# Fitting an antibody to a bacterial antitoxin domain

An isoleucine at the end of a helix offered the starting antibody both a greasy side chain to lean on and a backbone to hydrogen-bond with. It belongs to the target, a bacterial antitoxin Xre/MbcA/ParS-like toxin-binding domain-containing protein. All structures and binding effects described here were inferred by computation, not observed in experiments.

Target sequence: MTAINTASDPITQVHRQAVAAPLTEVAGLLQEVLSRRLTAFIAGVKDGKTVSRWANGEVTEIREHETEQRLRTAYEIAQLLLLHDSPQTVKAWFIGLNPQLDDRSPAEVIREGQLREALAAARAFVVGG

Starting antibody Fv: VH: QVQLQESGPGLVKPSETLSLTCTVSGFSISGYFWHWVRQAPGKGLEWLGVINQFGFRKYNTPFTSRLTISVDTSKNQFSLKLSSVTAADTAVYYCARQEKRVFGHWGQGTLVTVSS VL: EIVLTQSPDFQSVTPKEKVTITCRASQSVSHYLHWYQQKPDQSPKLLIKHASTLESGIPSRFSGSGSGTDFTLTINSLEAEDAATYYCQQSSSMPLTFGQGTKLEIK

Numbering runs sequentially along each chain, without an antibody numbering scheme. That isoleucine, target Ile95, met heavy-chain Asn52, Phe54 and Phe56 in the CDR-H2 loop, while CDR-H3 faced the acidic target residues Asp102 and Asp103. At each step, a script applied replacements to the best design so far.

## Step 1: heavy-chain Y32S/F56I

Computed binding went down sharply with Y32S/F56I, and the starting design stayed. In CDR-H1, Tyr32 had rested against target Glu108 and hydrogen-bonded to Glu112, while heavy-chain Phe56 had covered target Ile95, Gly96 and Leu97. The variant could not be placed reliably. Both replacements removed broad rings, so either may have cost useful packing.

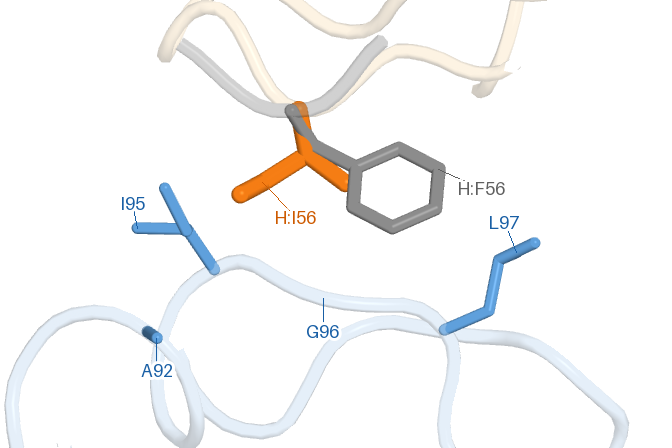
Heavy-chain F56I laid onto the earlier pose near Ile95, Gly96 and Leu97, with the old side chain gray, the new one orange and target residues blue. Dashes in these pictures mark polar contacts in a single prediction; the text goes by what most predictions agree on, which may be fewer bonds.

## Step 2: heavy-chain S30M/K100V

S30M/K100V was far inferior by the score and was dropped. Ser30 in CDR-H1 had only grazed target Phe41, and Lys100 in CDR-H3 had lain against target Asp102. No dependable pose emerged. Methionine's extra length or valine's branching next to the backbone might have disturbed the loops.

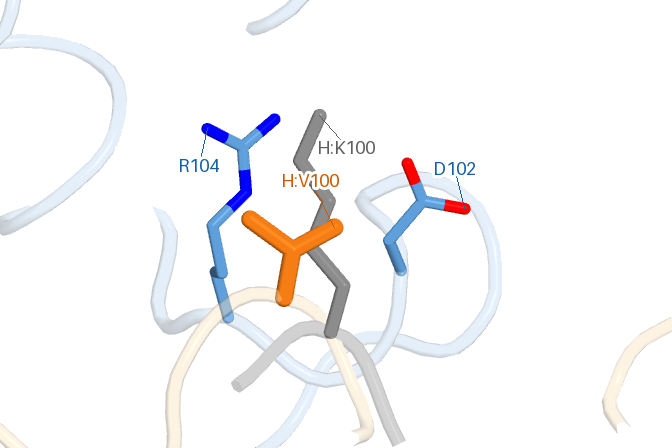
Heavy-chain K100V beside target Asp102 and Arg104.

## Step 3: heavy-chain F54W/F56V

F54W/F56V left computed binding about level, so the starting design remained. In CDR-H2, Trp54 covered the same target residues as phenylalanine had: Arg37, Leu38, Phe41 and Ile95. This largely hydrophobic patch apparently had room for a bigger ring. Heavy-chain Val56 kept target Ile95 and Gly96 but gave up Leu97, which heavy-chain Lys58 picked up.

Elsewhere, heavy-chain Arg101 gained a salt bridge to target Asp102, and heavy-chain Phe33 lost target Ser105. Gains and losses may have cancelled.

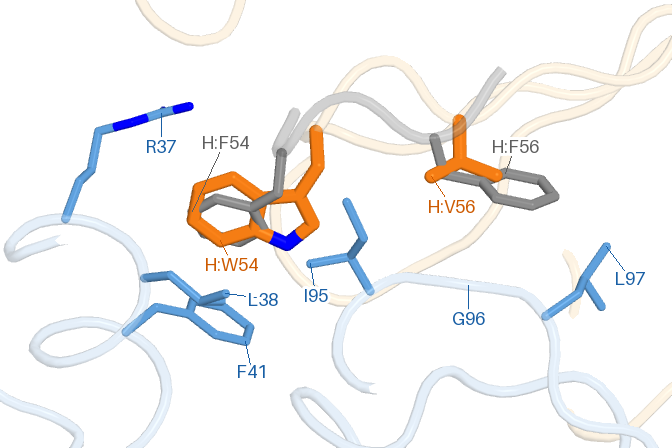
Heavy-chain F54W/F56V with target Arg37, Leu38, Phe41, Ile95, Gly96 and Leu97.

## Step 4: heavy-chain K100R/R101H

The K100R/R101H variant was expected to be a much weaker binder and was set aside. In CDR-H3, Lys100 had touched target Asp102, while its neighbour Arg101 had hydrogen-bonded to the backbone of target Pro99 and formed a salt bridge with Asp103. The new contacts were uncertain. Histidine is shorter than arginine and mostly uncharged, making it a plausible culprit, though its effect was not isolated.

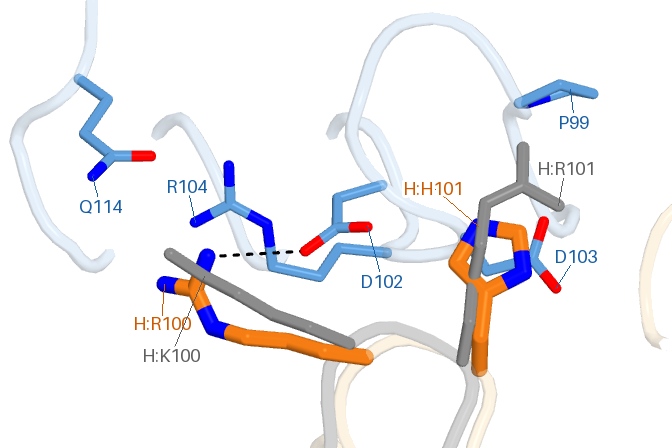
Heavy-chain K100R/R101H near target Pro99, Asp102, Asp103 and Arg104.

## Step 5: heavy-chain G31T/G55I

With G31T/G55I the modelled interface deteriorated, and neither replacement was kept. Gly31 in CDR-H1 had brushed target Phe41, Ser105 and Glu108, and Gly55 in CDR-H2 had skimmed target Ile95. The variant's placement was unresolved. Glycine fits tight spaces and unusual turns, which branched side chains may have strained.

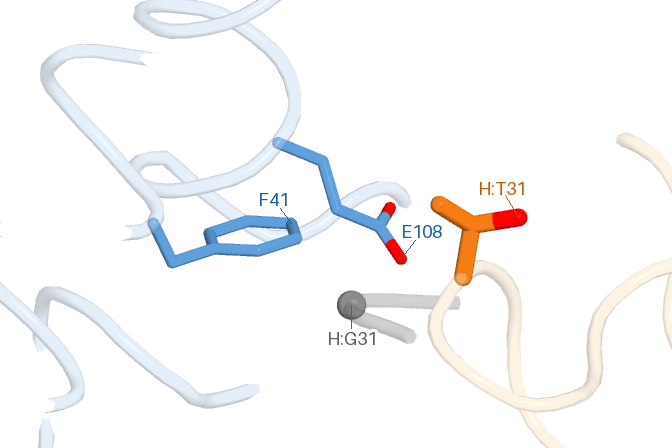
Heavy-chain G31T beside target Phe41 and Glu108.

## Step 6: heavy-chain R57I/K100G

Computed binding went up with R57I/K100G, which became the best design so far. Position 57 in CDR-H2 had no lasting target contact before or after. In CDR-H3, lysine's packing against target Asp102 gave way to glycine's faint contact with Asp102, Asp103 and Arg104, and heavy-chain Arg101 gained a salt bridge to Asp102. Removing the lysine may have let the arginine engage both acids, although R57I could also have contributed.

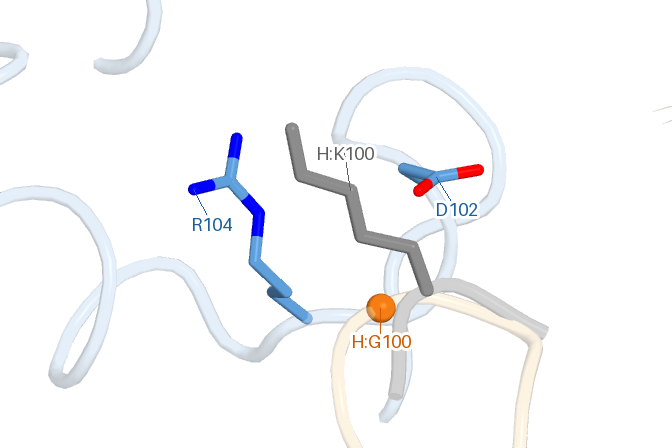
Heavy-chain K100G beside target Asp102 and Arg104.

## Step 7: heavy-chain G31A/R101Y

G31A/R101Y sent computed binding steeply down, leaving the step 6 design in place. Heavy-chain Gly31 had lightly touched target Phe41 and Ser105, and heavy-chain Arg101 had paired with target Asp102 and Asp103. No trustworthy pose was found. Tyrosine can donate a hydrogen bond but has no positive charge, so lost salt bridges are a likely factor.

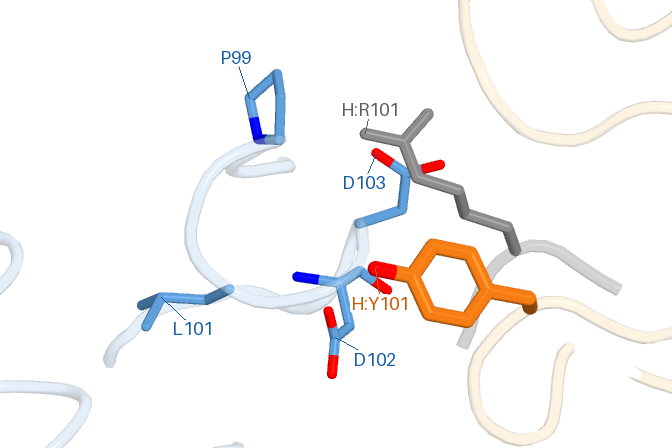
Heavy-chain R101Y with target Pro99, Leu101, Asp102 and Asp103.

## Step 8: heavy-chain G31V/R101P

By the score, G31V/R101P was far inferior, and it was discarded. The same contacts were at stake as in step 7, and again the complex was poorly defined. Proline offers neither arginine's charge nor its hydrogen-bond donors, and it constrains the backbone. Valine may also have crowded CDR-H1 near target Phe41.

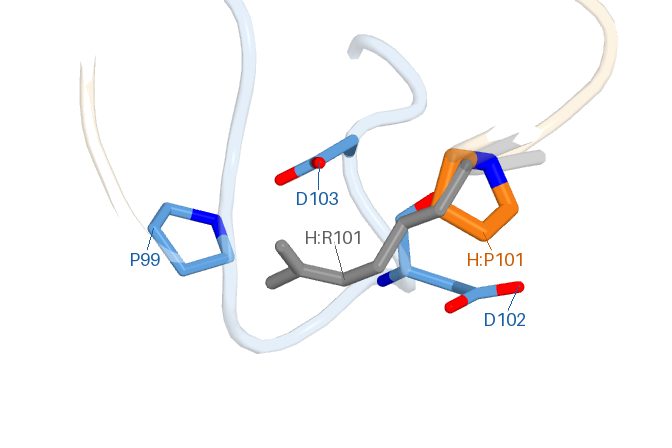
Heavy-chain R101P with target Pro99, Asp102 and Asp103.

## Step 9: heavy-chain F33H/F54V

The modelled interface deteriorated badly under F33H/F54V, so the pair was dropped. Phe33 in CDR-H1 had pressed against target Leu97 and Ser105, and heavy-chain Phe54 had spanned target Arg37, Leu38, Phe41 and Ile95. The variant had no clear docking position. Histidine is more polar than phenylalanine and valine much smaller, so both could have eroded hydrophobic packing.

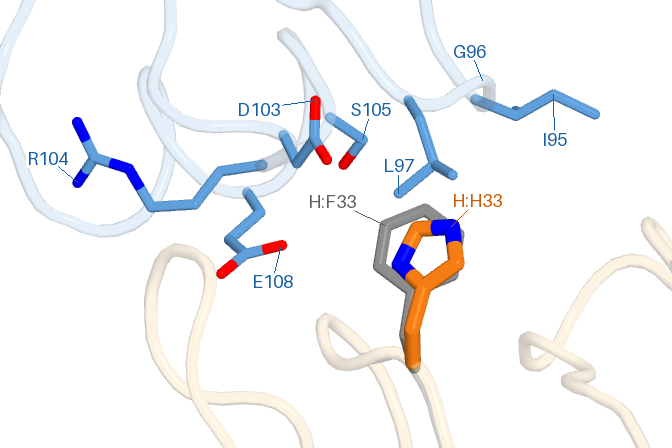
Heavy-chain F33H laid onto the earlier pose, near target Leu97, Arg104 and Ser105.

## Step 10: heavy-chain F54Y with light-chain S91H

Heavy-chain F54Y with light-chain S91H was expected to give a far weaker binder and was not retained. Heavy-chain Phe54 had occupied the patch around target Leu38, while Ser91 in CDR-L3 had just reached target Asp103. Without a reliable new pose, the cause stayed open: tyrosine's hydroxyl may have been costly to bury, or histidine too bulky.

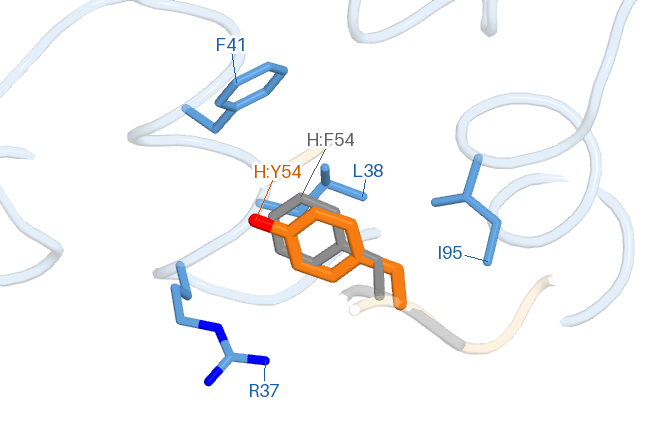
Heavy-chain F54Y among target Arg37, Leu38, Phe41 and Ile95.

## Step 11: heavy-chain Q53E/K58R

The modelled interface improved with Q53E/K58R, and both replacements were carried forward. Neither CDR-H2 position had held a persistent target contact. Now heavy-chain Glu53 lay against target Arg37 and formed a salt bridge with it, while heavy-chain Arg58 remained unengaged. Glutamate adds a negative charge with little change in shape, making the new charge pair the likeliest explanation, though it was not tested alone.

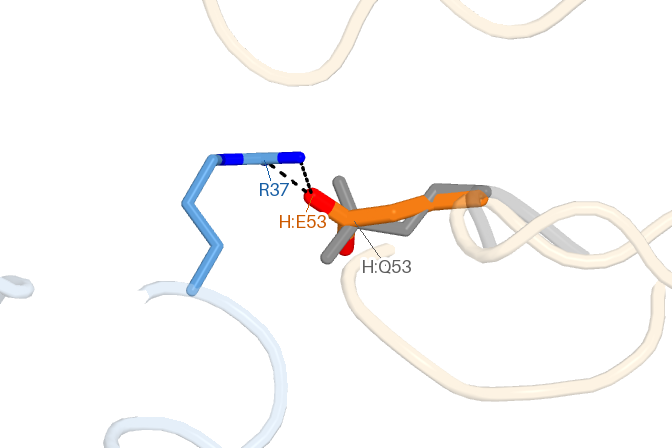
Heavy-chain Q53E beside target Arg37.

## Step 12: heavy-chain N52D/F56L

After N52D/F56L, computed binding went far down, and the step 11 design stood. Heavy-chain Asn52 had hydrogen-bonded to the backbone of target Ile95, and heavy-chain Phe56 had covered target Gly96 and Leu97. The antibody now adopted a different pose, its Asp52 forming a salt bridge with target Arg123 and its Leu56 touching target Ala124. Aspartate lacks asparagine's side-chain hydrogen-bond donor, which may have helped unseat the original arrangement.

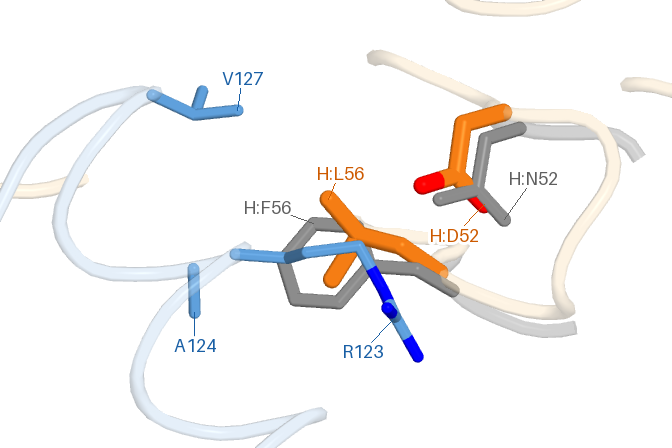
Heavy-chain N52D/F56L with the old binder laid onto the new pose, near target Arg123, Ala124 and Val127.

## Step 13: heavy-chain F33Y/G100V

F33Y/G100V proved greatly inferior by the score and was left behind. Heavy-chain Phe33 had nestled among target Gly96, Leu97, Arg104 and Ser105, while heavy-chain Gly100 had grazed target Asp102 through Arg104. The variant could not be positioned with confidence. The added hydroxyl may not have fitted, or valine may have hindered the neighbouring heavy-chain Arg101.

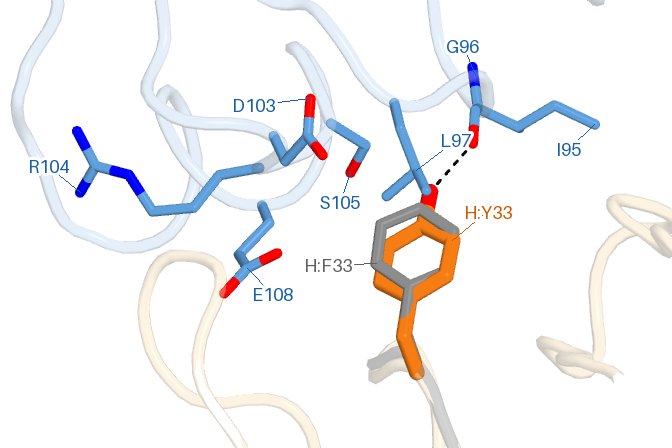
Heavy-chain F33Y near target Gly96, Leu97, Arg104 and Ser105.

## Step 14: light-chain Y32N/H50N

Light-chain Y32N/H50N was expected to be a stronger binder and became the best design so far. Position 32 in CDR-L1 had no stable target contact with either side chain. In CDR-L2, His50 had brushed target Asp102, whereas Asn50 made no lasting contact. Heavy-chain Phe33 also lost its packing against target Gly96. These contacts did not explain the gain.

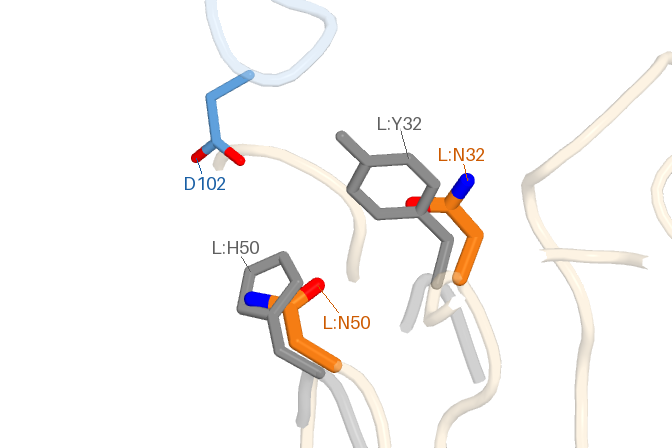
Light-chain Y32N/H50N with target Asp102.

## Step 15: heavy-chain S30W/F33Y

S30W/F33Y made the modelled interface deteriorate severely, so the step 14 design stayed. Heavy-chain Ser30 had sat at the edge of target Phe41, and heavy-chain Phe33 against target Leu97, Arg104 and Ser105. No convincing pose remained. As in step 13, F33Y accompanied a large loss, suggesting an unwelcome hydroxyl, but tryptophan's bulk could also have been responsible.

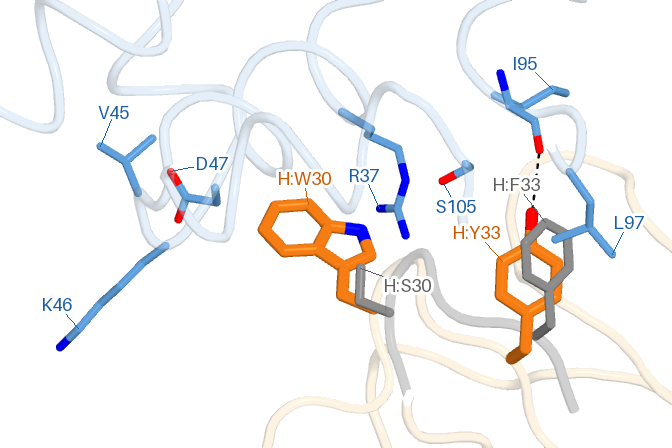
Heavy-chain S30W/F33Y with target Arg37, Val45, Lys46, Asp47, Ile95, Leu97 and Ser105.

## Step 16: heavy-chain F54L/F56L

Computed binding went down heavily with F54L/F56L, which was not kept. The CDR-H2 rings had covered the helical patch around target Phe41 and the target loop at Gly96 and Leu97. Where the leucines would sit was unclear. Because leucine is also hydrophobic, the loss suggests that ring shape or reach mattered at one or both positions.

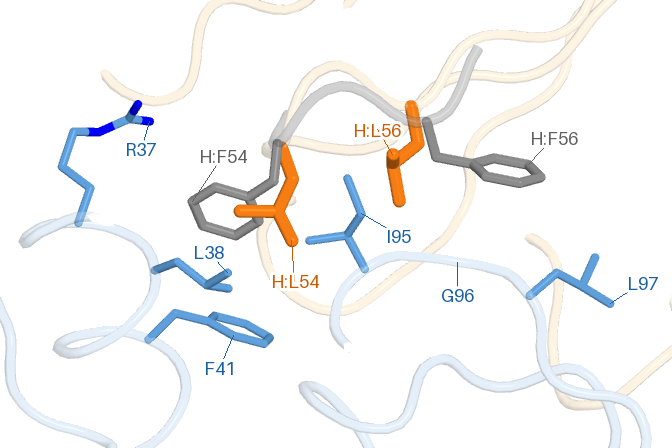
Heavy-chain F54L/F56L laid onto the earlier pose, with target Arg37, Leu38, Phe41, Ile95, Gly96 and Leu97.

## The resulting design

The overall best came from step 14, combining heavy-chain Q53E/R57I/K58R/K100G with light-chain Y32N/H50N. It was far superior to the start by the score, and its interface was predicted with confidence.

Final sequence: VH: QVQLQESGPGLVKPSETLSLTCTVSGFSISGYFWHWVRQAPGKGLEWLGVINEFGFIRYNTPFTSRLTISVDTSKNQFSLKLSSVTAADTAVYYCARQEGRVFGHWGQGTLVTVSS VL: EIVLTQSPDFQSVTPKEKVTITCRASQSVSHNLHWYQQKPDQSPKLLIKNASTLESGIPSRFSGSGSGTDFTLTINSLEAEDAATYYCQQSSSMPLTFGQGTKLEIK

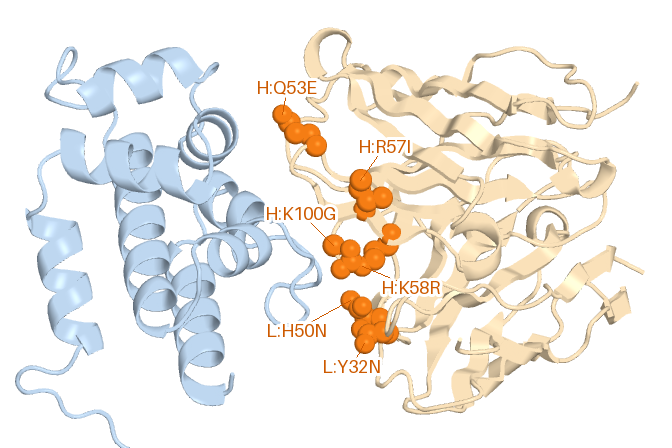
The whole final complex, with the target pale blue, the binder pale orange and side chains that differ from the start as orange spheres.

## What this target wants

The predictions favored an aromatic core on the heavy chain: Phe54 against target Arg37, Leu38, Phe41 and Ile95, Phe33 and Phe56 around target Leu97, and Tyr32 against target Phe41 and Glu108. Tryptophan at heavy-chain 54 together with valine at 56 was tolerated. The amides of heavy-chain Asn52 and Gln98 supplied hydrogen bonds to the target backbone at Ile95 and Asp103, respectively.

They also favored complementary charges around that core, with heavy-chain Glu53 facing target Arg37, and heavy-chain Arg101, next to a glycine at 100, facing target Asp102 and Asp103. Asparagines at light-chain 32 and 50 were preferred as a pair, for unclear reasons.

Since replacements came in pairs, each warning is provisional. On the heavy chain, the predictions argued against replacing Arg101, Asn52 or Tyr32, making Phe33 more polar, shrinking Phe54 or giving it a hydroxyl, placing valine at 100, and adding bulk at 30, 31 or 55.